# Nanobody mutations against a Thermococcus HEPN domain-containing protein

Target, a HEPN domain-containing protein from Thermococcus: MKTDVKDWIRKADEDLKASEILLEQNLYALSCFHAQQAVEKYLKAFLLEHDREISKTHNIKFLLNQCCEIDKSFRELFKSGVHYLTEYAVEVRYPGIYEPDREEAKDALRLAKVVKEFVLRKLMEE

Starting nanobody, numbered sequentially along the chain: QVQLVESGGGSVQPGGSLRLSCVVSGYTSELLASGWFRQVPGKGLEWVSGIRSISGRTYYADSVKGRFTISQDNAKNTVYLQMNSLKPEDTAMYYCAAVILTPSGSGSYIYWGKGTQVTVSS

Predicted structure:
Amino acid sequence: MKTDVKDWIRKADEDLKASEILLEQNLYALSCFHAQQAVEKYLKAFLLEHDREISKTHNIKFLLNQCCEIDKSFRELFKSGVHYLTEYAVEVRYPGIYEPDREEAKDALRLAKVVKEFVLRKLMEE
Amino acid sequence: QVQLVESGGGSVQPGGSLRLSCVVSGYTSELLASGWFRQVPGKGLEWVSGIRSISGRTYYADSVKGRFTISQDNAKNTVYLQMNSLKPEDTAMYYCAAVILTPSGSGSYIYWGKGTQVTVSS
């Protein structure tokens, strides 16, 4: 695993931990945001390990499609609904629209953990 | 350019039904969320219902829960609000709103339609 890939994984782990702590503190919107950030960084780490250019995007669907171009097994993450996390990609306050509840934040964190395990396994298959 | 065009407003008696439509066009990236707000003259803007466009999760204000249903047809870029069991209190100008990811994917903007009038009266 390349040094810069290890740096991306470390930062993704920090976001995952932040998501978990924020969920425990009933800060559900922030928990979802950090779950999305963790997934984004895990996917970018995989792309970087395979010498792909890293876009400055928060769109998880786009990143998953790029990963699928390298390894079709990433389609399993689409089946799990990981691309739904794009909905949390930006923290923008829209008074009165809606905010994530506890169950939504728990699901986002669960998906981020699934992505972590999936990506780390793939990075070890060299 | 992003445009939101509402339709389906009108007059109806109490207990009646209306279906509002909102066509969202002119974006190149990802539609993240859509929703409906309403405003009675002299009062503030009230959130009515929302839908997360990718996951399909739906949300309702307590005042409309069980009577209104939000849905979407992403192939037609259209968001719907089915309004059943209408009450005089539902009389308002109804506005569609959409949250759209910037082309770079680094932010989002909210866009508003011009509104469609719903009048519920005997």

All structures and binding outcomes here are computed, and none is measured.

## Round 1: p.Arg52Leu

Predicted affinity for the p.Arg52Leu variant goes down. In the baseline, the best design so far, CDR2 residue Arg52 lies against target Glu87, Tyr88 and Tyr98 and forms a salt bridge with target Glu104. The variant yields no reliable pose, but leucine presumably lacks the reach and charge this site favors. Arg52 stays.

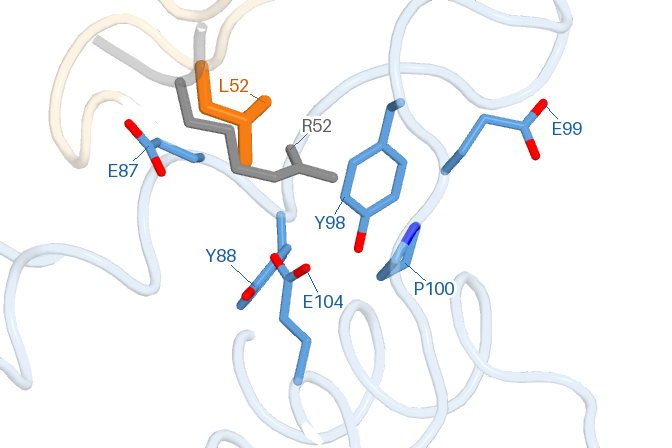
The p.Arg52Leu site, with the old side chain gray, the new one orange, and target residues including Glu87, Tyr88, Tyr98 and Glu104 blue. Only one of the repeated predictions is pictured each time, with dashes for its possible hydrogen bonds; some don't hold up in repeat predictions, and the text doesn't count them.

## Round 2: p.Ile54Leu + p.Tyr59Asn

This CDR2 variant probably binds more strongly, the predictions suggest. Leu54 keeps isoleucine's contacts with target Tyr84, Thr86 and Glu87 but leaves target His83. Asn59 gives up tyrosine's packing on target Tyr98 and hydrogen bond to target Glu104. Elsewhere, binder Glu30 gains a salt bridge with target Lys61, and binder Val99 meets target Ile97. Those gains may outweigh the losses, though neither mutation can be credited alone. Both enter the baseline.

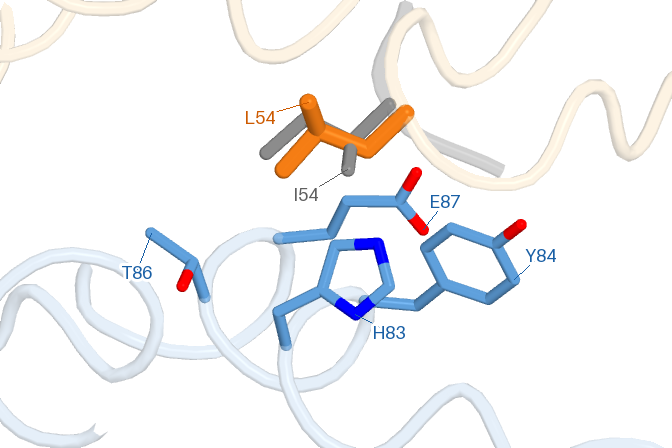
The p.Ile54Leu site with target His83, Tyr84, Thr86 and Glu87.

## Round 3: p.Arg57Tyr

What p.Arg57Tyr does, basically, is leave predicted binding about as it was. Tyrosine preserves this CDR2 position's packing on target Glu104 but loses the salt bridge to target Asp107, while binder Leu54 slips off target Thr86. The broad ring may compensate for the missing charge. The baseline keeps Arg57.

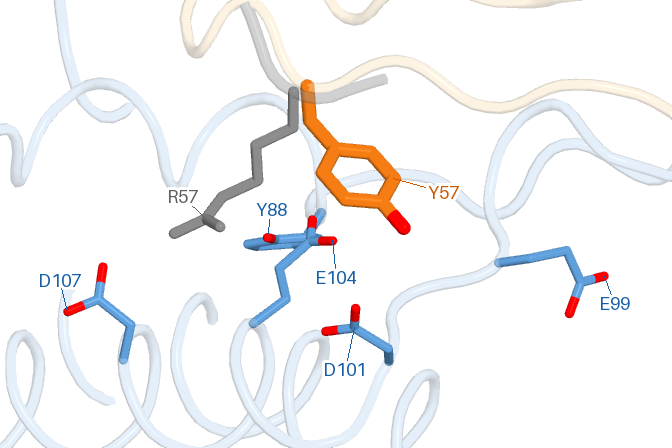
The p.Arg57Tyr site with target Tyr88, Glu104 and Asp107.

## Round 4: p.Ser108Thr

With p.Ser108Thr, the modelled complex seems about as tightly bound. Serine and threonine both rest on target Val90 from CDR3, so the added methyl group apparently contributes little. Binder Asn59 gains a hydrogen bond to the backbone of target Gly96, without evident benefit. The mutation is not kept.

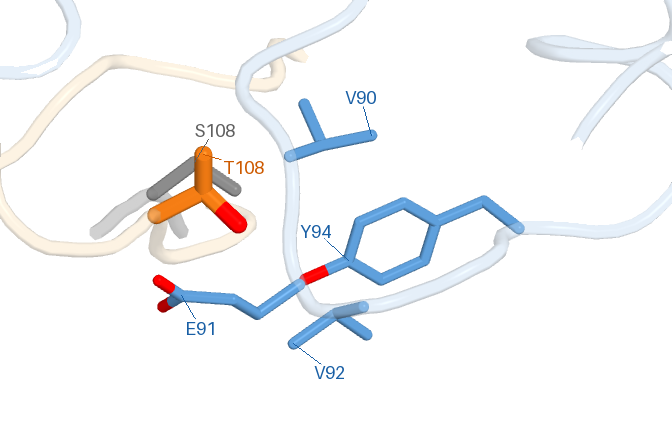
The p.Ser108Thr site with target Val90, Glu91 and Tyr94.

## Round 5: p.Arg57Lys

Predicted affinity for the p.Arg57Lys variant falls. Lysine still touches target Glu104 but, despite its charge, loses the salt bridge to target Asp107. Tyrosine lost that bridge without penalty, so the distinction may be shape: arginine and tyrosine both end in a flat group that lysine lacks. The baseline stands.

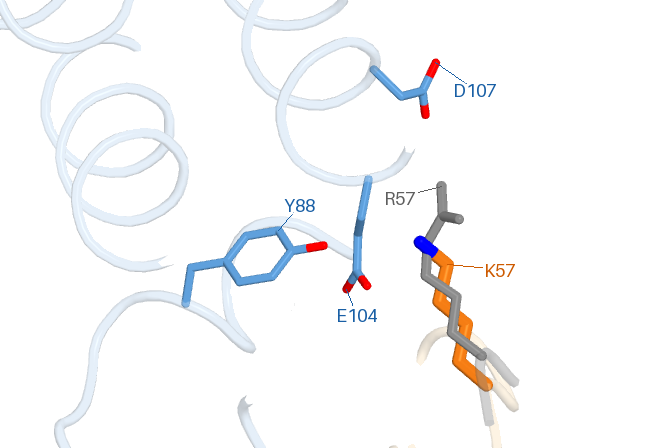
The p.Arg57Lys site with target Tyr88, Glu104 and Asp107.

## Round 6: p.Ser108Asp

The p.Ser108Asp variant is predicted to bind about as strongly as the baseline. Aspartate trades serine's contact with target Val90 for a salt bridge to target Arg93, plus packing and hydrogen bonding with target Tyr94. Binder Val99 shifts from target Ile97 to Val90. The cost of stripping water from a carboxylate may cancel the new attractions. Ser108 remains.

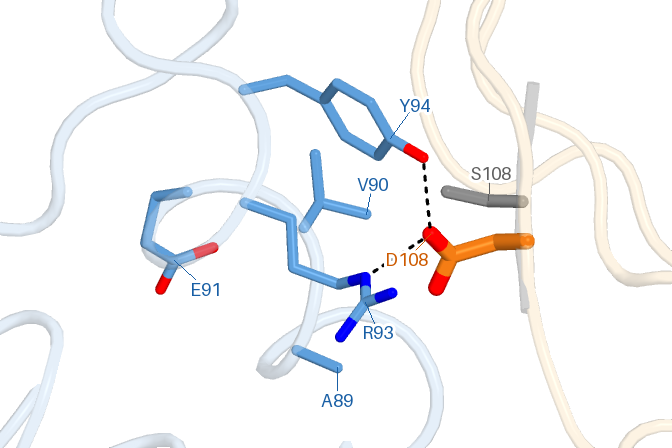
The p.Ser108Asp site with target Val90, Arg93 and Tyr94.

## Round 7: p.Glu30Trp + p.Leu54Phe + p.Ser55Asn + p.Ile110Trp

Together, these mutations sharply reduce predicted binding. In the baseline, Glu30 in CDR1 pairs with target Lys61, Leu54 and Ser55 hold target Tyr84 and Glu87, and Ile110 in CDR3 leans on target Tyr94. The larger replacements could crowd these sites, and tryptophan cannot make the salt bridge. With no dependable pose, the cause stays uncertain. None is kept.

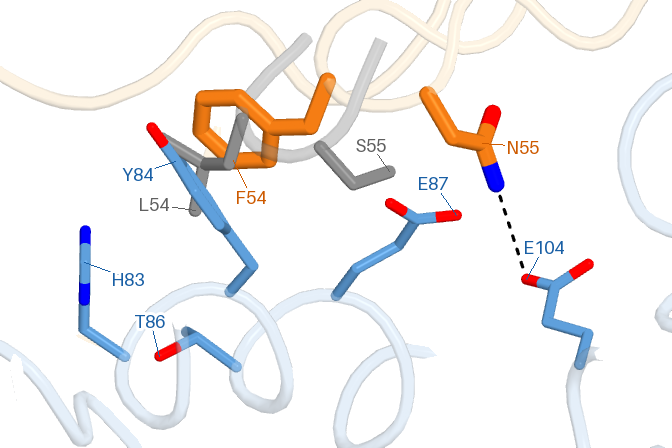
The p.Leu54Phe and p.Ser55Asn sites with target Tyr84, Thr86 and Glu87.

## Round 8: p.Leu32Phe + p.Leu54Asp + p.Ser108Thr + p.Ile110Val

With these mutations, the modelled complex seems far more loosely bound, and its pose is unresolved. Phenylalanine enlarges a CDR1 contact with target Thr86, and valine shortens the side chain that met target Tyr94. Asp54 would put negative charge beside target Glu87, a plausible source of repulsion. Only p.Ser108Thr has been tried alone, with little effect, so suspicion falls on the others. All are discarded.

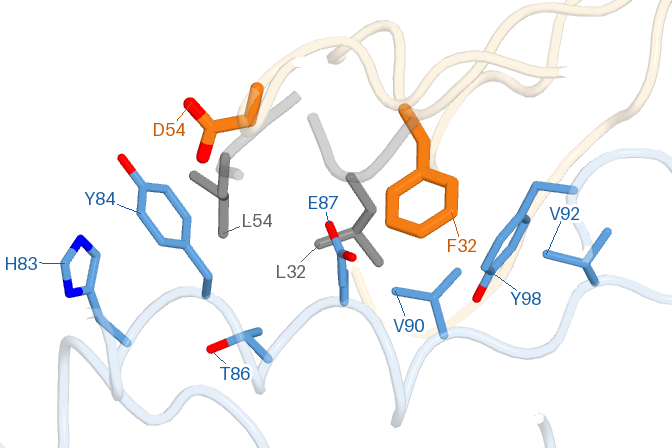
The p.Leu32Phe and p.Leu54Asp sites with target Tyr84, Thr86, Glu87 and Val90.

## Round 9: p.Arg57Tyr + p.Asn59Tyr + p.Ser106Thr + p.Ile110Asp

Predicted affinity for this variant goes up. Tyr57 packs on target Glu104, giving up the bridge to target Asp107. Where asparagine barely reached the target, the restored Tyr59 lies against target Tyr98, Glu99 and Glu104, hydrogen-bonding to the last. In CDR3, Thr106 only grazes target Lys56 and His58, as serine did, while Asp110 exchanges packing on target Tyr94 for a salt bridge with target Arg93.

Nearby contacts rearrange too, with binder Ser34 gaining a backbone hydrogen bond to target Tyr98. Tyr59 and Asp110 are plausible contributors, but neither is tested alone. The whole set joins the baseline.

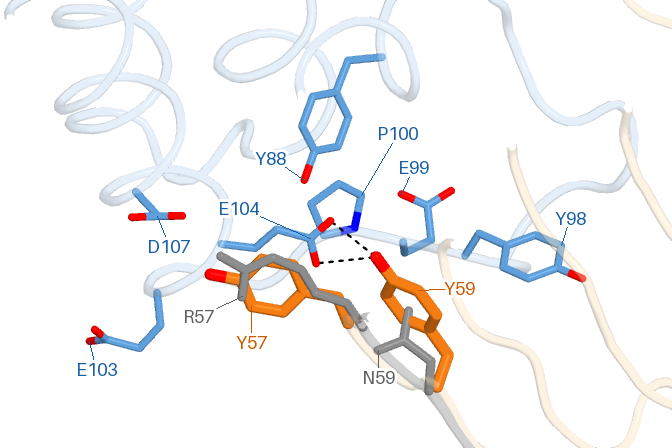
The p.Arg57Tyr and p.Asn59Tyr sites with target Tyr98, Glu99, Glu104 and Asp107.

## Round 10: p.Ala33Val

The p.Ala33Val variant is expected to bind more strongly. Like alanine, valine sits against target Tyr98 from CDR1, but it offers the ring more nonpolar surface. Binder framework residue Trp47 now meets that ring too, while Ser34 loses its hydrogen bond to it. Snugger packing around the tyrosine likely explains the gain. Val33 is carried forward.

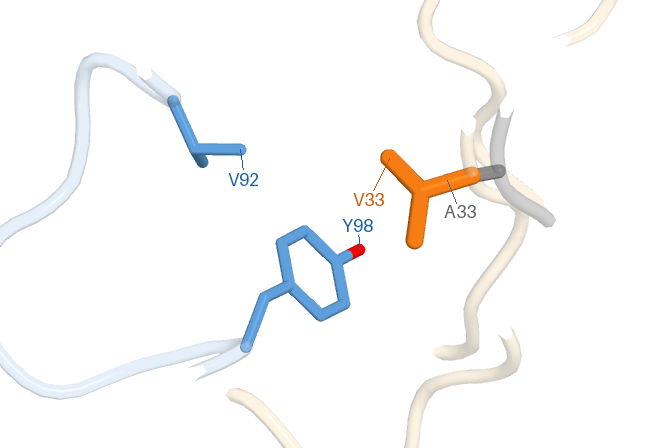
The p.Ala33Val site with target Val92 and Tyr98.

## Round 11: p.Arg52Lys + p.Gly105Val

What this pair does, basically, is cut predicted binding steeply, leaving no credible pose. Baseline Arg52 hydrogen-bonds to the backbones of target Glu87 and Tyr98 while bridging to target Glu104, a network that lysine would struggle to span. Gly105 in CDR3 bonds backbone to backbone with target His58, an approach valine might obstruct. Either could be responsible, and neither is retained.

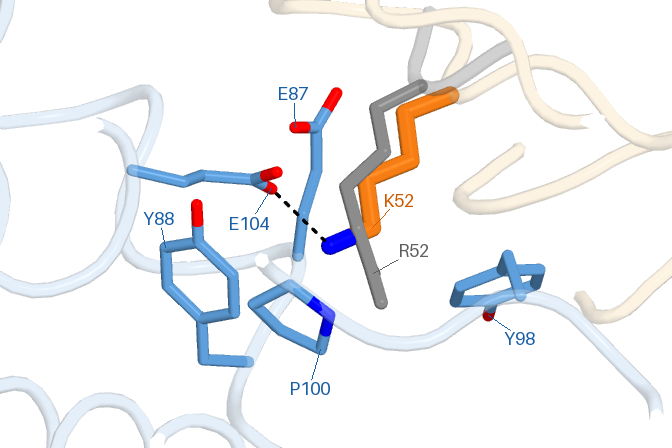
The p.Arg52Lys site with target Glu87, Tyr88, Tyr98 and Glu104.

## Round 12: p.Tyr57Arg + p.Ser104Asp + p.Thr106Ser + p.Asp110Gln

With these mutations, the computed complex seems much more loosely bound. Arg57 forms salt bridges with target Glu104 and Asp107, where baseline tyrosine packs on the former and hydrogen-bonds to the latter. In CDR3, however, Asp104 loses serine's backbone hydrogen bond to target Thr57, Ser106 retreats from target Lys56, and neutral Gln110 leaves target Arg93 for Tyr94. Binder Arg52 and Ser53 also lose hydrogen bonds. These scattered losses apparently outweigh the new charge pairing, and the baseline holds.

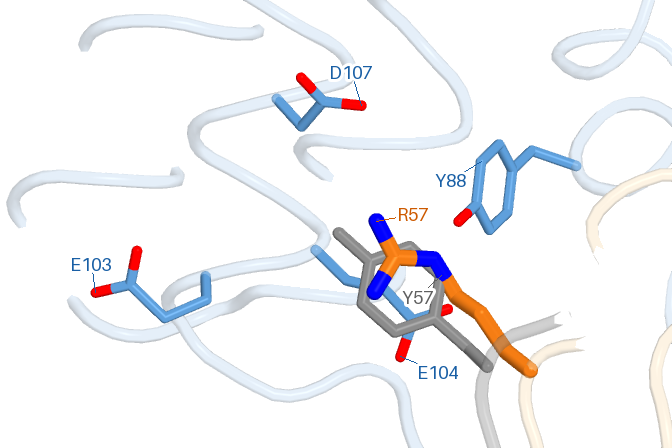
The p.Tyr57Arg site with target Glu103, Glu104 and Asp107.

## Round 13: p.Ser29His + p.Ser108Asp

Predicted affinity for this variant drops sharply. Ser29 in CDR1 only brushes target Asn59, and histidine finds no stable partner. Asp108 keeps serine's contacts and adds a salt bridge to target Arg93, while binder Ser104 loses its bond to target Thr57. The contacts hardly explain so large a fall. Aspartate was tolerated here before Asp110 arrived, so the nearby acids may repel each other, though His29 could equally be responsible. Both mutations are dropped.

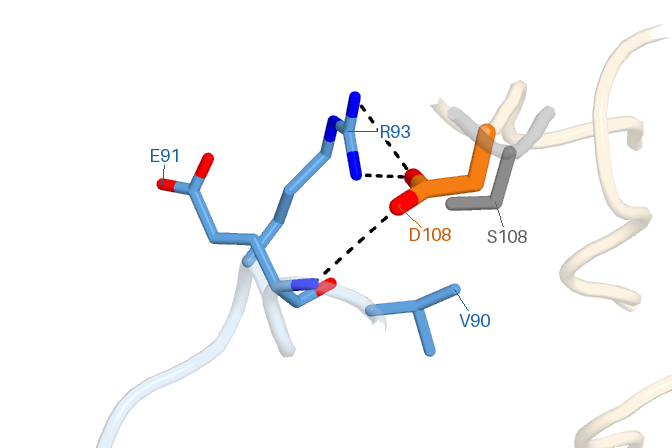
The p.Ser108Asp site with target Val90, Glu91 and Arg93.

## Round 14: p.Gly35Tyr + p.Arg52Lys + p.Ser55Thr + p.Ser104Asn

This variant probably binds far less strongly, according to the predictions. Lys52 retains the bridge to target Glu104 but loses arginine's hydrogen bonds to the target backbone and its packing on target Tyr88. Tyr35 reaches target Tyr94 and Ile97, whereas glycine only skimmed target Tyr98, and binder Val33 loses its contact with that ring. Thr55 and Asn104 preserve the serines' interactions. A thinner network at position 52 and crowding at 35 are both plausible causes. Nothing is carried forward.

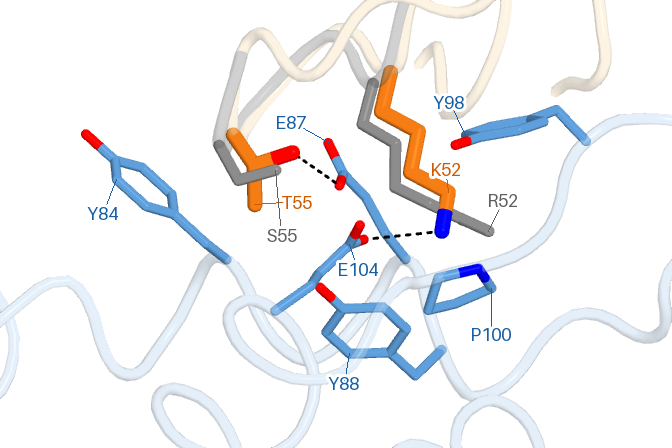
The p.Arg52Lys and p.Ser55Thr sites with target Tyr84, Glu87, Tyr88 and Glu104.

## Round 15: p.Val33Gly + p.Ser34Gly + p.Ser104Asp + p.Ser108Thr

The net effect of these mutations is to reduce predicted binding. Gly33 has no side chain to press on target Tyr98, and binder Trp47 loses the ring as well, although Gly34 gains a backbone hydrogen bond there. Asp104 keeps the bond to target Thr57, while Thr108 stays on target Val90 but loses its backbone bond to target Arg93. Looser packing around target Tyr98 would fit round 10, though it is not isolated here. The baseline is unchanged.

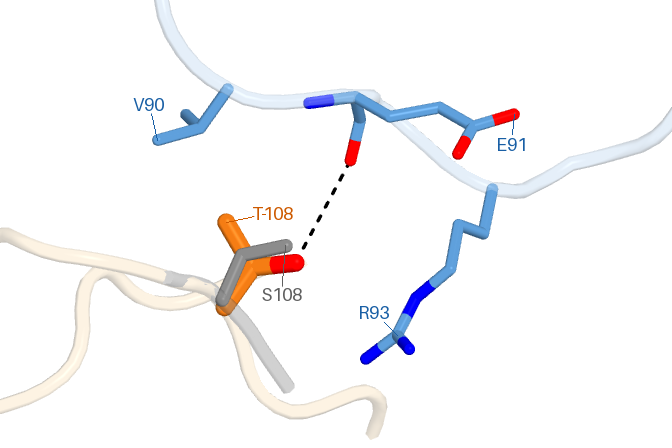
The p.Ser108Thr site with target Val90, Glu91 and Arg93.

## The resulting design

The best design is that of round 10, carrying p.Ala33Val + p.Ile54Leu + p.Arg57Tyr + p.Ser106Thr + p.Ile110Asp. Its predicted binding is far better than the starting nanobody's, with moderate confidence in the modelled interface.

Final sequence: QVQLVESGGGSVQPGGSLRLSCVVSGYTSELLVSGWFRQVPGKGLEWVSGIRSLSGYTYYADSVKGRFTISQDNAKNTVYLQMNSLKPEDTAMYYCAAVILTPSGTGSYDYWGKGTQVTVSS

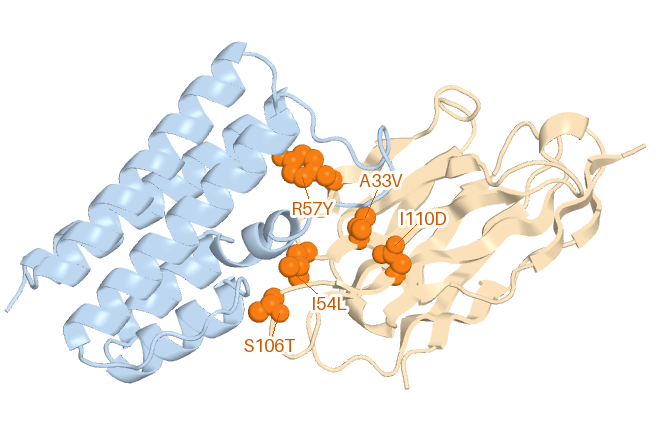
The final complex, with the target pale blue, the binder pale orange, and side chains that differ from the start as orange spheres.

## What the target wants from a binder

The predictions favor a CDR2 fitted to the target's acidic helical surface. Arg52 supplies both charge and hydrogen bonding, while nonpolar Leu54 and small, polar Ser55 hold target Tyr84 and Glu87. Position 57 suits tyrosine or arginine. Tyr59 meets target Tyr98 and Glu104, although its separate contribution is unknown.

Around target Ile97 and Tyr98, they favor hydrophobic packing from Val33 and framework Phe37 and Trp47. The best design also pairs Glu30 with target Lys61 and Asp110 with target Arg93, and keeps small residues at 104, 105 and 108 for backbone hydrogen bonds.

They disfavor leucine at 52 and lysine at 57. More tentatively, because these came in combinations, they argue against lysine at 52, glycine at 33, bulk at 35 or 105, phenylalanine or aspartate at 54, and an acid at 108 alongside Asp110. An added salt bridge does not by itself ensure better predicted binding.